# A nanobody against molybdopterin-guanine dinucleotide biosynthesis protein B

The target is molybdopterin-guanine dinucleotide biosynthesis protein B from Salipaludibacillus: MKIHQIVGYTNSGKTTIISTIIRALSLEDLKVATIKHHGHEDPLVKESEEKDSVKHRNAGAVGTLVANENEFNWIVHHEGQFLLEDYVRMYQALPLDLLLIEGYKKEAYMKTVILRSEKDLELLHKAKNITAVICWDKDCMIRLKRSRTLPLFHVENLEEYVQWFKEQVIKGGEYE

The starting nanobody, numbered sequentially rather than by an antibody scheme: EVQLVESGGGLVQAGGSLRLSCVASGIDVSDAWLAWYRQPPGNERDWVATILYDNVAYADSVKGRFTVSRDNAKNTLYLQMNSLEPEDTATYYCWDLQNLIWGQGTLVTVSS

In silico complex, binder last:
Amino acid sequence: MKIHQIVGYTNSGKTTIISTIIRALSLEDLKVATIKHHGHEDPLVKESEEKDSVKHRNAGAVGTLVANENEFNWIVHHEGQFLLEDYVRMYQALPLDLLLIEGYKKEAYMKTVILRSEKDLELLHKAKNITAVICWDKDCMIRLKRSRTLPLFHVENLEEYVQWFKEQVIKGGEYE
Amino acid sequence: EVQLVESGGGLVQAGGSLRLSCVASGIDVSDAWLAWYRQPPGNERDWVATILYDNVAYADSVKGRFTVSRDNAKNTLYLQMNSLEPEDTATYYCWDLQNLIWGQGTLVTVSS
Repeated sequence: MKIHQIVGYTNSGKTTIISTIIRALSLEDLKVATIKHHGHEDPLVKESEEKDSVKHRNAGAVGTLVANENEFNWIVHHEGQFLLEDYVRMYQALPLDLLLIEGYKKEAYMKTVILRSEKDLELLHKAKNITAVICWDKDCMIRLKRSRTLPLFHVENLEEYVQWFKEQVIKGGEYE
Repeated sequence: EVQLVESGGGLVQAGGSLRLSCVASGIDVSDAWLAWYRQPPGNERDWVATILYDNVAYADSVKGRFTVSRDNAKNTLYLQMNSLEPEDTATYYCWDLQNLIWGQGTLVTVSS
């Protein structure tokens, strides 16, 4: 299972980049899953819940798993006990080719950074294990080319980023 | 169902201005990754501009002359085109990256 983070400040396009990668890899029959950190000020959106599992949680269960032959929903109330590594470990039970992580800027998995403009350049100093950068601002990207050797992509060229991702993240990681 | 409908194309003299509209349904333009493309007669479709929230990127050939904006209440994307040149003659399309949807296009003709 390959693991790759997509990081950037609010509204930089992380969700759309992840969707673009998923679409391309699913066409090649690769199994992709995601982790996303939801802001603590915004509650999680809940779909219709199975009636008996709600009764179990109301009675004090810390978790419920409701399944049929094709899918399951697992809801756990963990009160901040889990770290990103715990969520990654939970996915290791599944036959996945790729795990995409939206955000978690301080974590050390290999990552793509999205820069909105030069004001986001600080993120390149805070983040670890940067393997590629996607830029909204072409002047910012040109300036980075002068000082850095890592792959750089403008938002115009997302198809090139996806091809790079397939070749270097999916295929290249076999020797690392 | 996502649909994009462009309008506002027409004939304009060089140096003139024109505003294109792209009315969306099935998505919310306020948080969508949207782009303008153009196809000159007999040529391939060229990227013009992209917008997501407050992030906007422009092709070098239109930077400083064209401006992308939105009206969230009307669910509409705009392309304001100023200082038009004959080389700007094309069919203009709006594009939704998330859903892979094109509009039908609107023709702009810039006469010398």

Every structure and every effect on binding described here is a computer prediction, not a measurement.

## The loops facing N11, W136 and R23

The first design pairs Y53->L in the nanobody's CDR2 with L100->Y in its CDR3. In the starting model, Y53 rests against the target's loop residue N11, and L100 against the target's helical R23. By the score, the pair is far inferior to the start, which remains the working design. The variant cannot be placed reliably on the target, so there are no new contacts to read. Either the lost ring at 53 or the added bulk at 100 could be responsible.

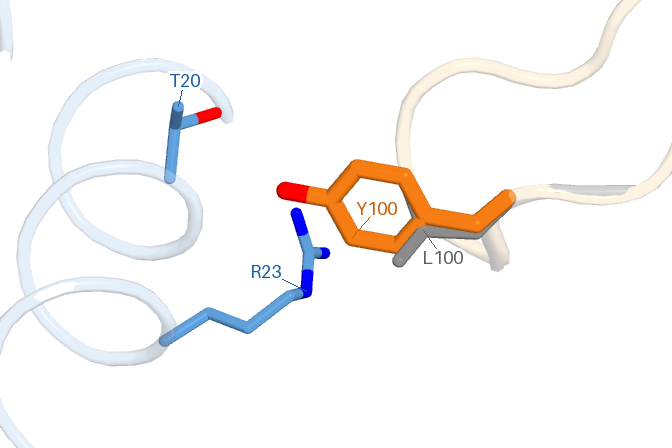
L100->Y near target T20 and R23, with the variant overlaid on the earlier pose, the old side chain in gray, the new one in orange and target residues in blue. Throughout, dashed lines are the polar contacts of just the one model drawn; the description keeps to bonds found in a majority of the models.

Next comes W33->A in CDR1. The tryptophan lies against target G13, T16, I17, W136, V155 and L158, a largely nonpolar patch. This design is far inferior by the score, and its position on the target is uncertain. An indole ring can bridge residues from distant parts of a sequence, while alanine's methyl group probably leaves that space empty.

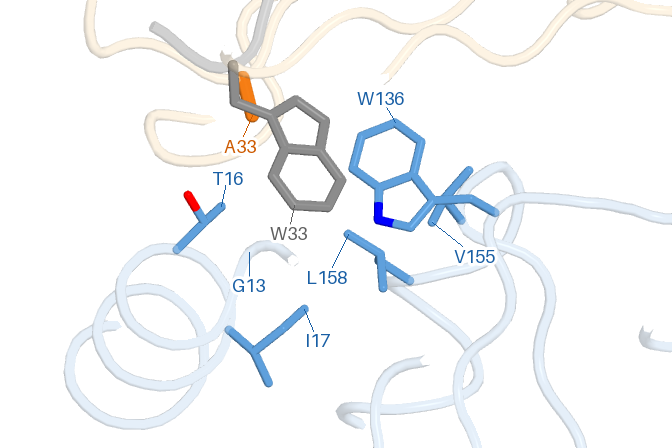
W33->A with target G13, T16, I17, W136, V155 and L158.

Y53->F removes only the hydroxyl from the CDR2 tyrosine that meets target N11. The score rates it far inferior to the working design. Phenylalanine still touches N11, so the contacts do not explain the drop. The hydroxyl may suit these polar surroundings, although the model shows no hydrogen bond from it to the target.

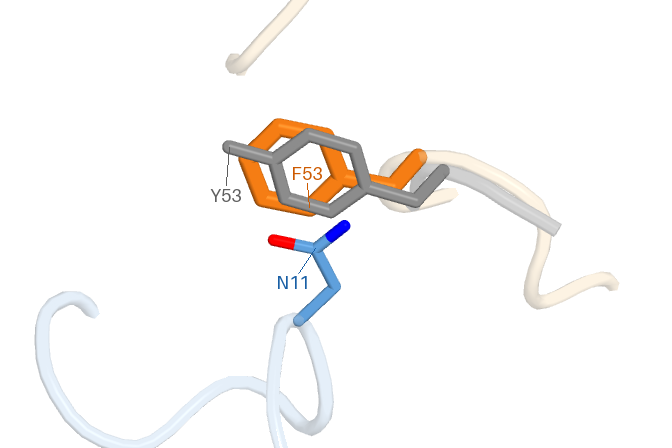
Y53->F beside target N11.

A32->S and V56->R change the nanobody's periphery. A32 in CDR1 has no consistent contact with the target, and V56 in CDR2 only grazes target W136. The result is superior by the score and becomes the working design, carrying both mutations forward. S32 still has no lasting contact, and R56 is as marginal as the valine was. More polar side chains may suit exposed positions, but the contacts reveal no cause, and neither mutation can be credited alone.

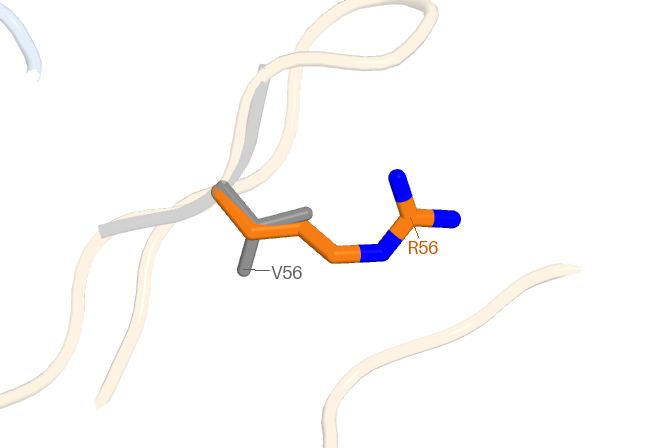
V56->R, with no target residue close enough to be drawn.

The following design combines W33->P with N55->V. W33 covers the nonpolar patch, while N55 in CDR2 hydrogen bonds to the backbone of target N11 and lies against R116 and W136. It comes out far inferior by the score, with no dependable binding pose. Proline cannot fill the indole's space, and valine's side chain cannot form hydrogen bonds. Given the alanine result, losing W33 may be enough to account for this.

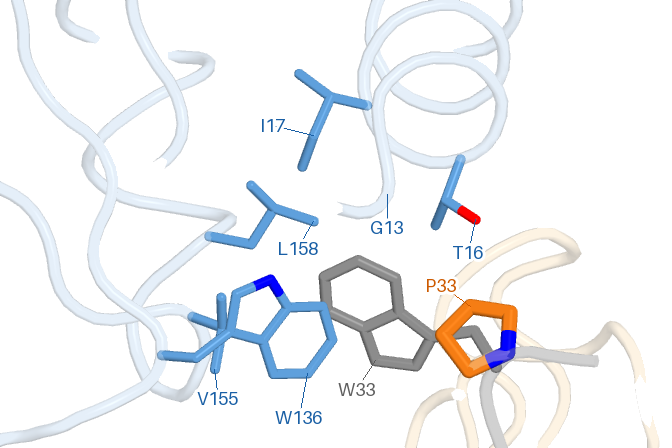
W33->P with target G13, T16, I17, W136, V155 and L158.

L52->M and L100->S replace two nanobody leucines, the CDR2 one touching target W136 and the CDR3 one touching R23. The score puts this design far below the working design, and the model finds no convincing placement for it. Methionine is more flexible than leucine, and serine is smaller and polar, so either could loosen a nonpolar contact. The pair cannot tell us which matters.

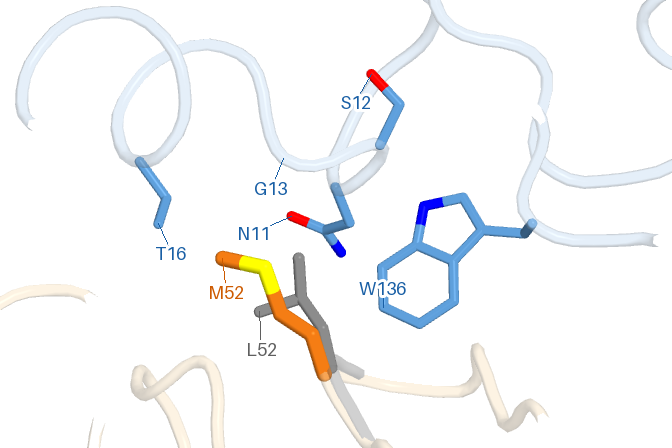
L52->M near target N11, S12, G13, T16 and W136.

I51->L and N55->R both fall in CDR2. I51 only brushes target W136, whereas N55 supplies the hydrogen bond to the N11 backbone. By the score this design is far inferior, and its pose is unresolved. A long, positively charged arginine may fit poorly beside the target's own R116, though the change at 51 could also disturb the loop.

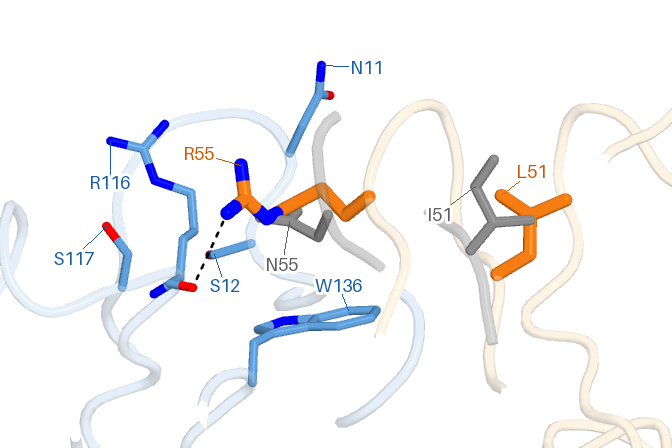
N55->R and I51->L near target N11, S12, R116, S117 and W136.

## CDR3 and the T16 to R23 helix

R56->Y comes together with L97->Q. In the working design, R56 skims target W136, while L97 in CDR3 touches T16 and makes a backbone hydrogen bond to R23. The combination proves superior by the score, and both mutations enter the working design. Y56 stays at the fringe. Q97 keeps the T16 contact, reaches target L158 and hydrogen bonds to T20, though the backbone bond to R23 is no longer seen. Glutamine plausibly suits this threonine-bearing helix because it offers a short carbon chain for contact and an amide for a hydroxyl partner. Its contribution is not separated from that of Y56.

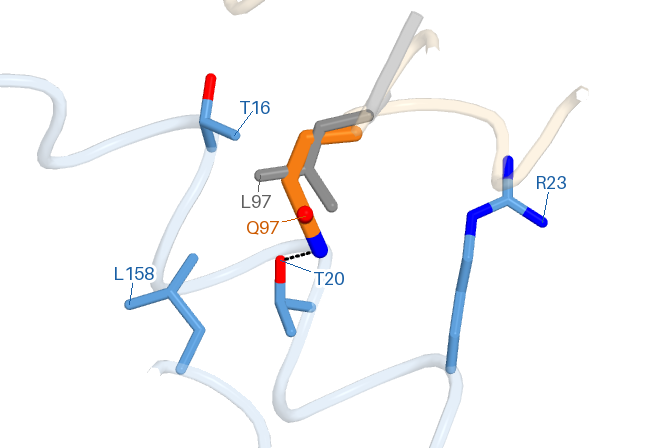
L97->Q with target T16, T20, R23 and L158.

L100->A shortens the CDR3 side chain that leans on target R23. The score finds it superior, so A100 joins the working design. Alanine still reaches R23, and the nanobody's Q98 gains a hydrogen bond to target T16. The smaller side chain may let CDR3 settle more comfortably along the helix. Size alone does not guarantee success, since serine here was part of a far inferior design, albeit alongside L52->M.

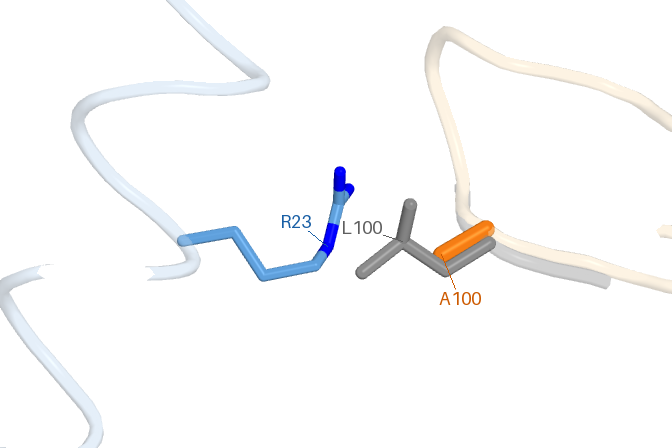
L100->A beside target R23.

## CDR2 around N11 and W136

Y53->G and N55->P alter both CDR2 residues that meet target N11, one through its ring and the other through a hydrogen bond. The design is far inferior by the score, and no trustworthy pose emerges. Glycine frees the backbone while proline constrains it, so the pair may reshape the turn as well as remove both interactions.

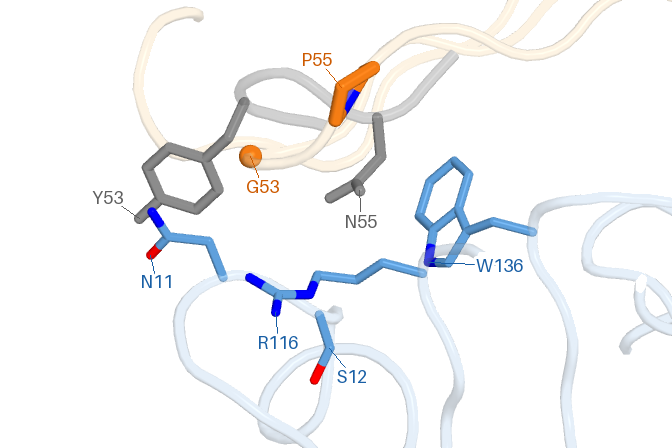
N55->P and Y53->G near target N11, S12, R116 and W136, with the variant overlaid on the earlier pose.

T50->M and Y56->W enlarge two CDR2 residues near target W136. T50 sits against that ring, and Y56 has only a glancing contact. By the score the design is about level with the working design, and neither mutation is kept. M50 trades W136 for target V155 and E156, W56 remains peripheral, and the nanobody's Q98 adds close contact with T16. The gains and losses may simply cancel.

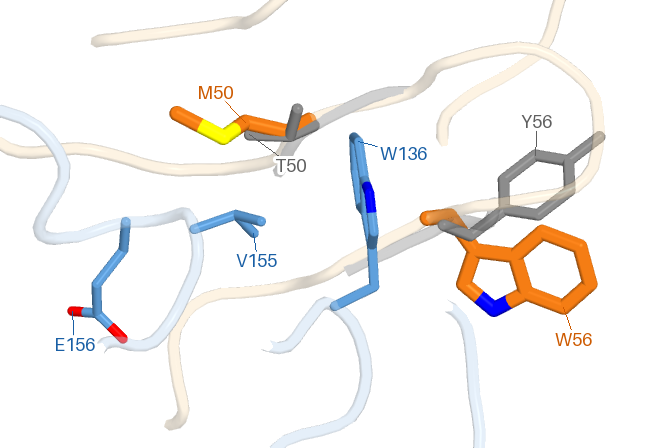
T50->M and Y56->W with target W136, V155 and E156.

Y53->G appears again, now with Y56->I, replacing the nanobody tyrosines that touch target N11 and skirt W136. The score ranks this design far inferior. G53 has no regular contact with the target, while I56 still just reaches W136. Position 56 has been marginal with every side chain tried, so the loss of Y53 is the likelier cause, though it is not isolated here.

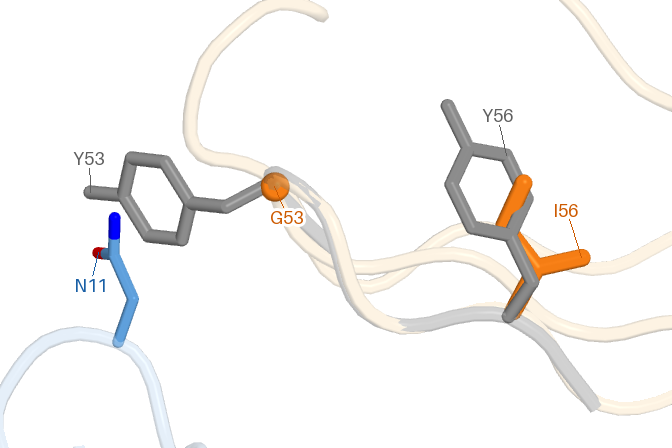
Y53->G and Y56->I, with target N11.

## Contacts on either side of W33

Q98->V changes a CDR3 glutamine that hydrogen bonds to target T16 and S19 and also makes a backbone hydrogen bond to R23. The score is essentially unchanged, and the working design keeps Q98. Valine nestles against T16 and S19 and retains the backbone bond. Close nonpolar contact seems able to replace the side-chain hydrogen bonds, perhaps because polar groups at a surface can bond to water instead. This also cautions against attributing the L100->A gain solely to the new bond from Q98.

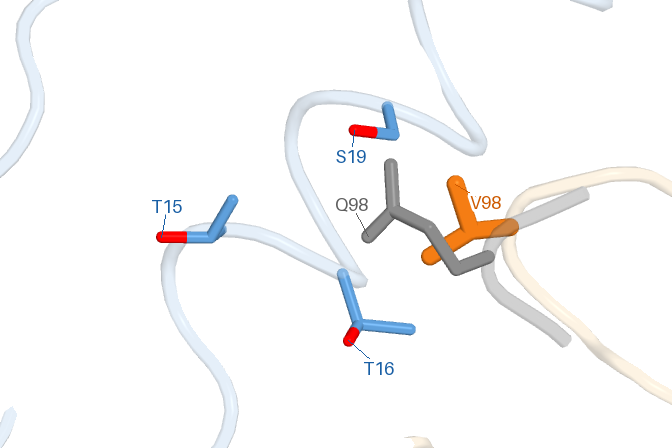
Q98->V with target T15, T16 and S19.

Y53->T puts a short, hydroxyl-bearing side chain in place of the CDR2 ring against target N11. This design is inferior by the score and is set aside. Threonine keeps the N11 contact, as phenylalanine did, so touching that residue is evidently not enough. One reading is that the position favors tyrosine's ring and hydroxyl together, but the contacts do not establish why.

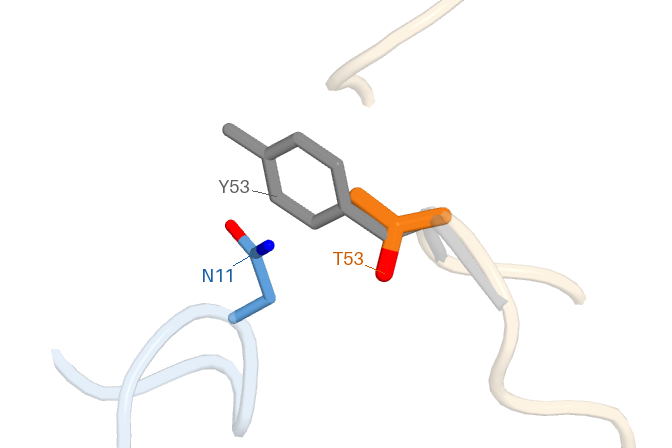
Y53->T beside target N11.

L52->F and A100->V add bulk where the nanobody meets target W136 and R23, respectively. The score judges the pair inferior, and the working design stands. F52 touches target N11, S12 and G13 as well as W136. V100 still meets R23, but the hydrogen bond from the nanobody's Q98 to T16 disappears. The ring may crowd the target loop, or valine may undo the fit that alanine allowed. In either case, more contacts do not add up to better predicted binding.

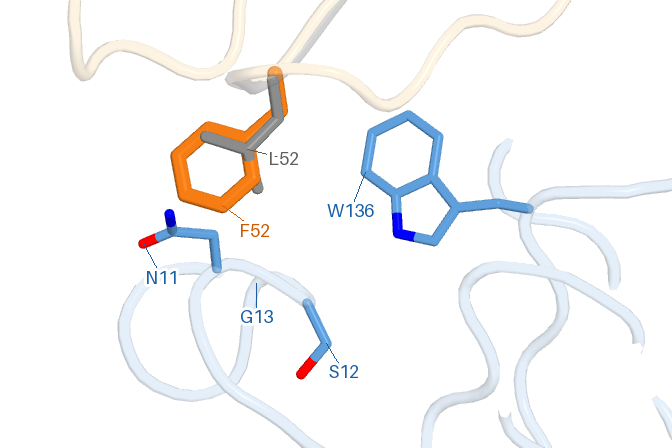
L52->F with target N11, S12, G13 and W136.

## The interface as a whole

The best design differs from the start by A32->S, V56->Y, L97->Q and L100->A. It is far superior to the start by the score, and its interface is predicted with confidence.

Its sequence: EVQLVESGGGLVQAGGSLRLSCVASGIDVSDSWLAWYRQPPGNERDWVATILYDNYAYADSVKGRFTVSRDNAKNTLYLQMNSLEPEDTATYYCWDQQNAIWGQGTLVTVSS

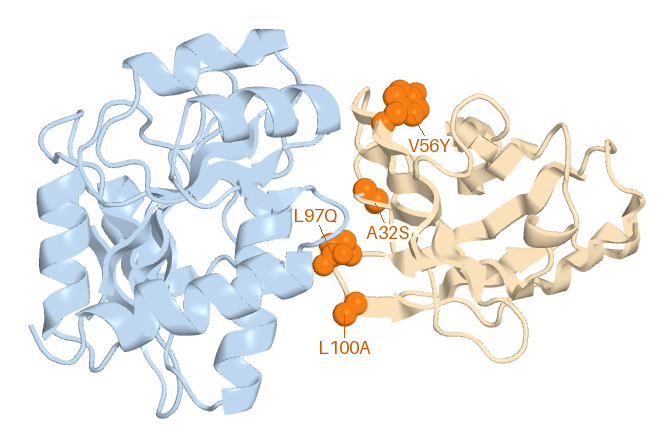
The final complex, with the target in pale blue, the nanobody in pale orange and the side chains that differ from the start as orange spheres.

The predictions favor a large aromatic anchor, W33, over the target patch formed by G13, T16, I17, W136, V155 and L158. Framework W47 lies against target H154 and E156, though it was never varied. In CDR2, they favor tyrosine at 53 against target N11, asparagine at 55 bonding to the N11 backbone, and leucine at 52 against W136. The evidence for 52 and 55 comes only from paired mutations.

Along the target helix, the predictions favor a small alanine at 100 beside R23 and, with less direct evidence, glutamine at 97 reaching T20. Position 98 accepts glutamine or valine, both keeping the backbone bond to R23. Positions 50 and 56 also appear to allow some variety.

The changes the predictions argue against are shrinking W33, replacing Y53 even with phenylalanine, giving up the N55 hydrogen bond, and adding bulk at 52 and 100 together.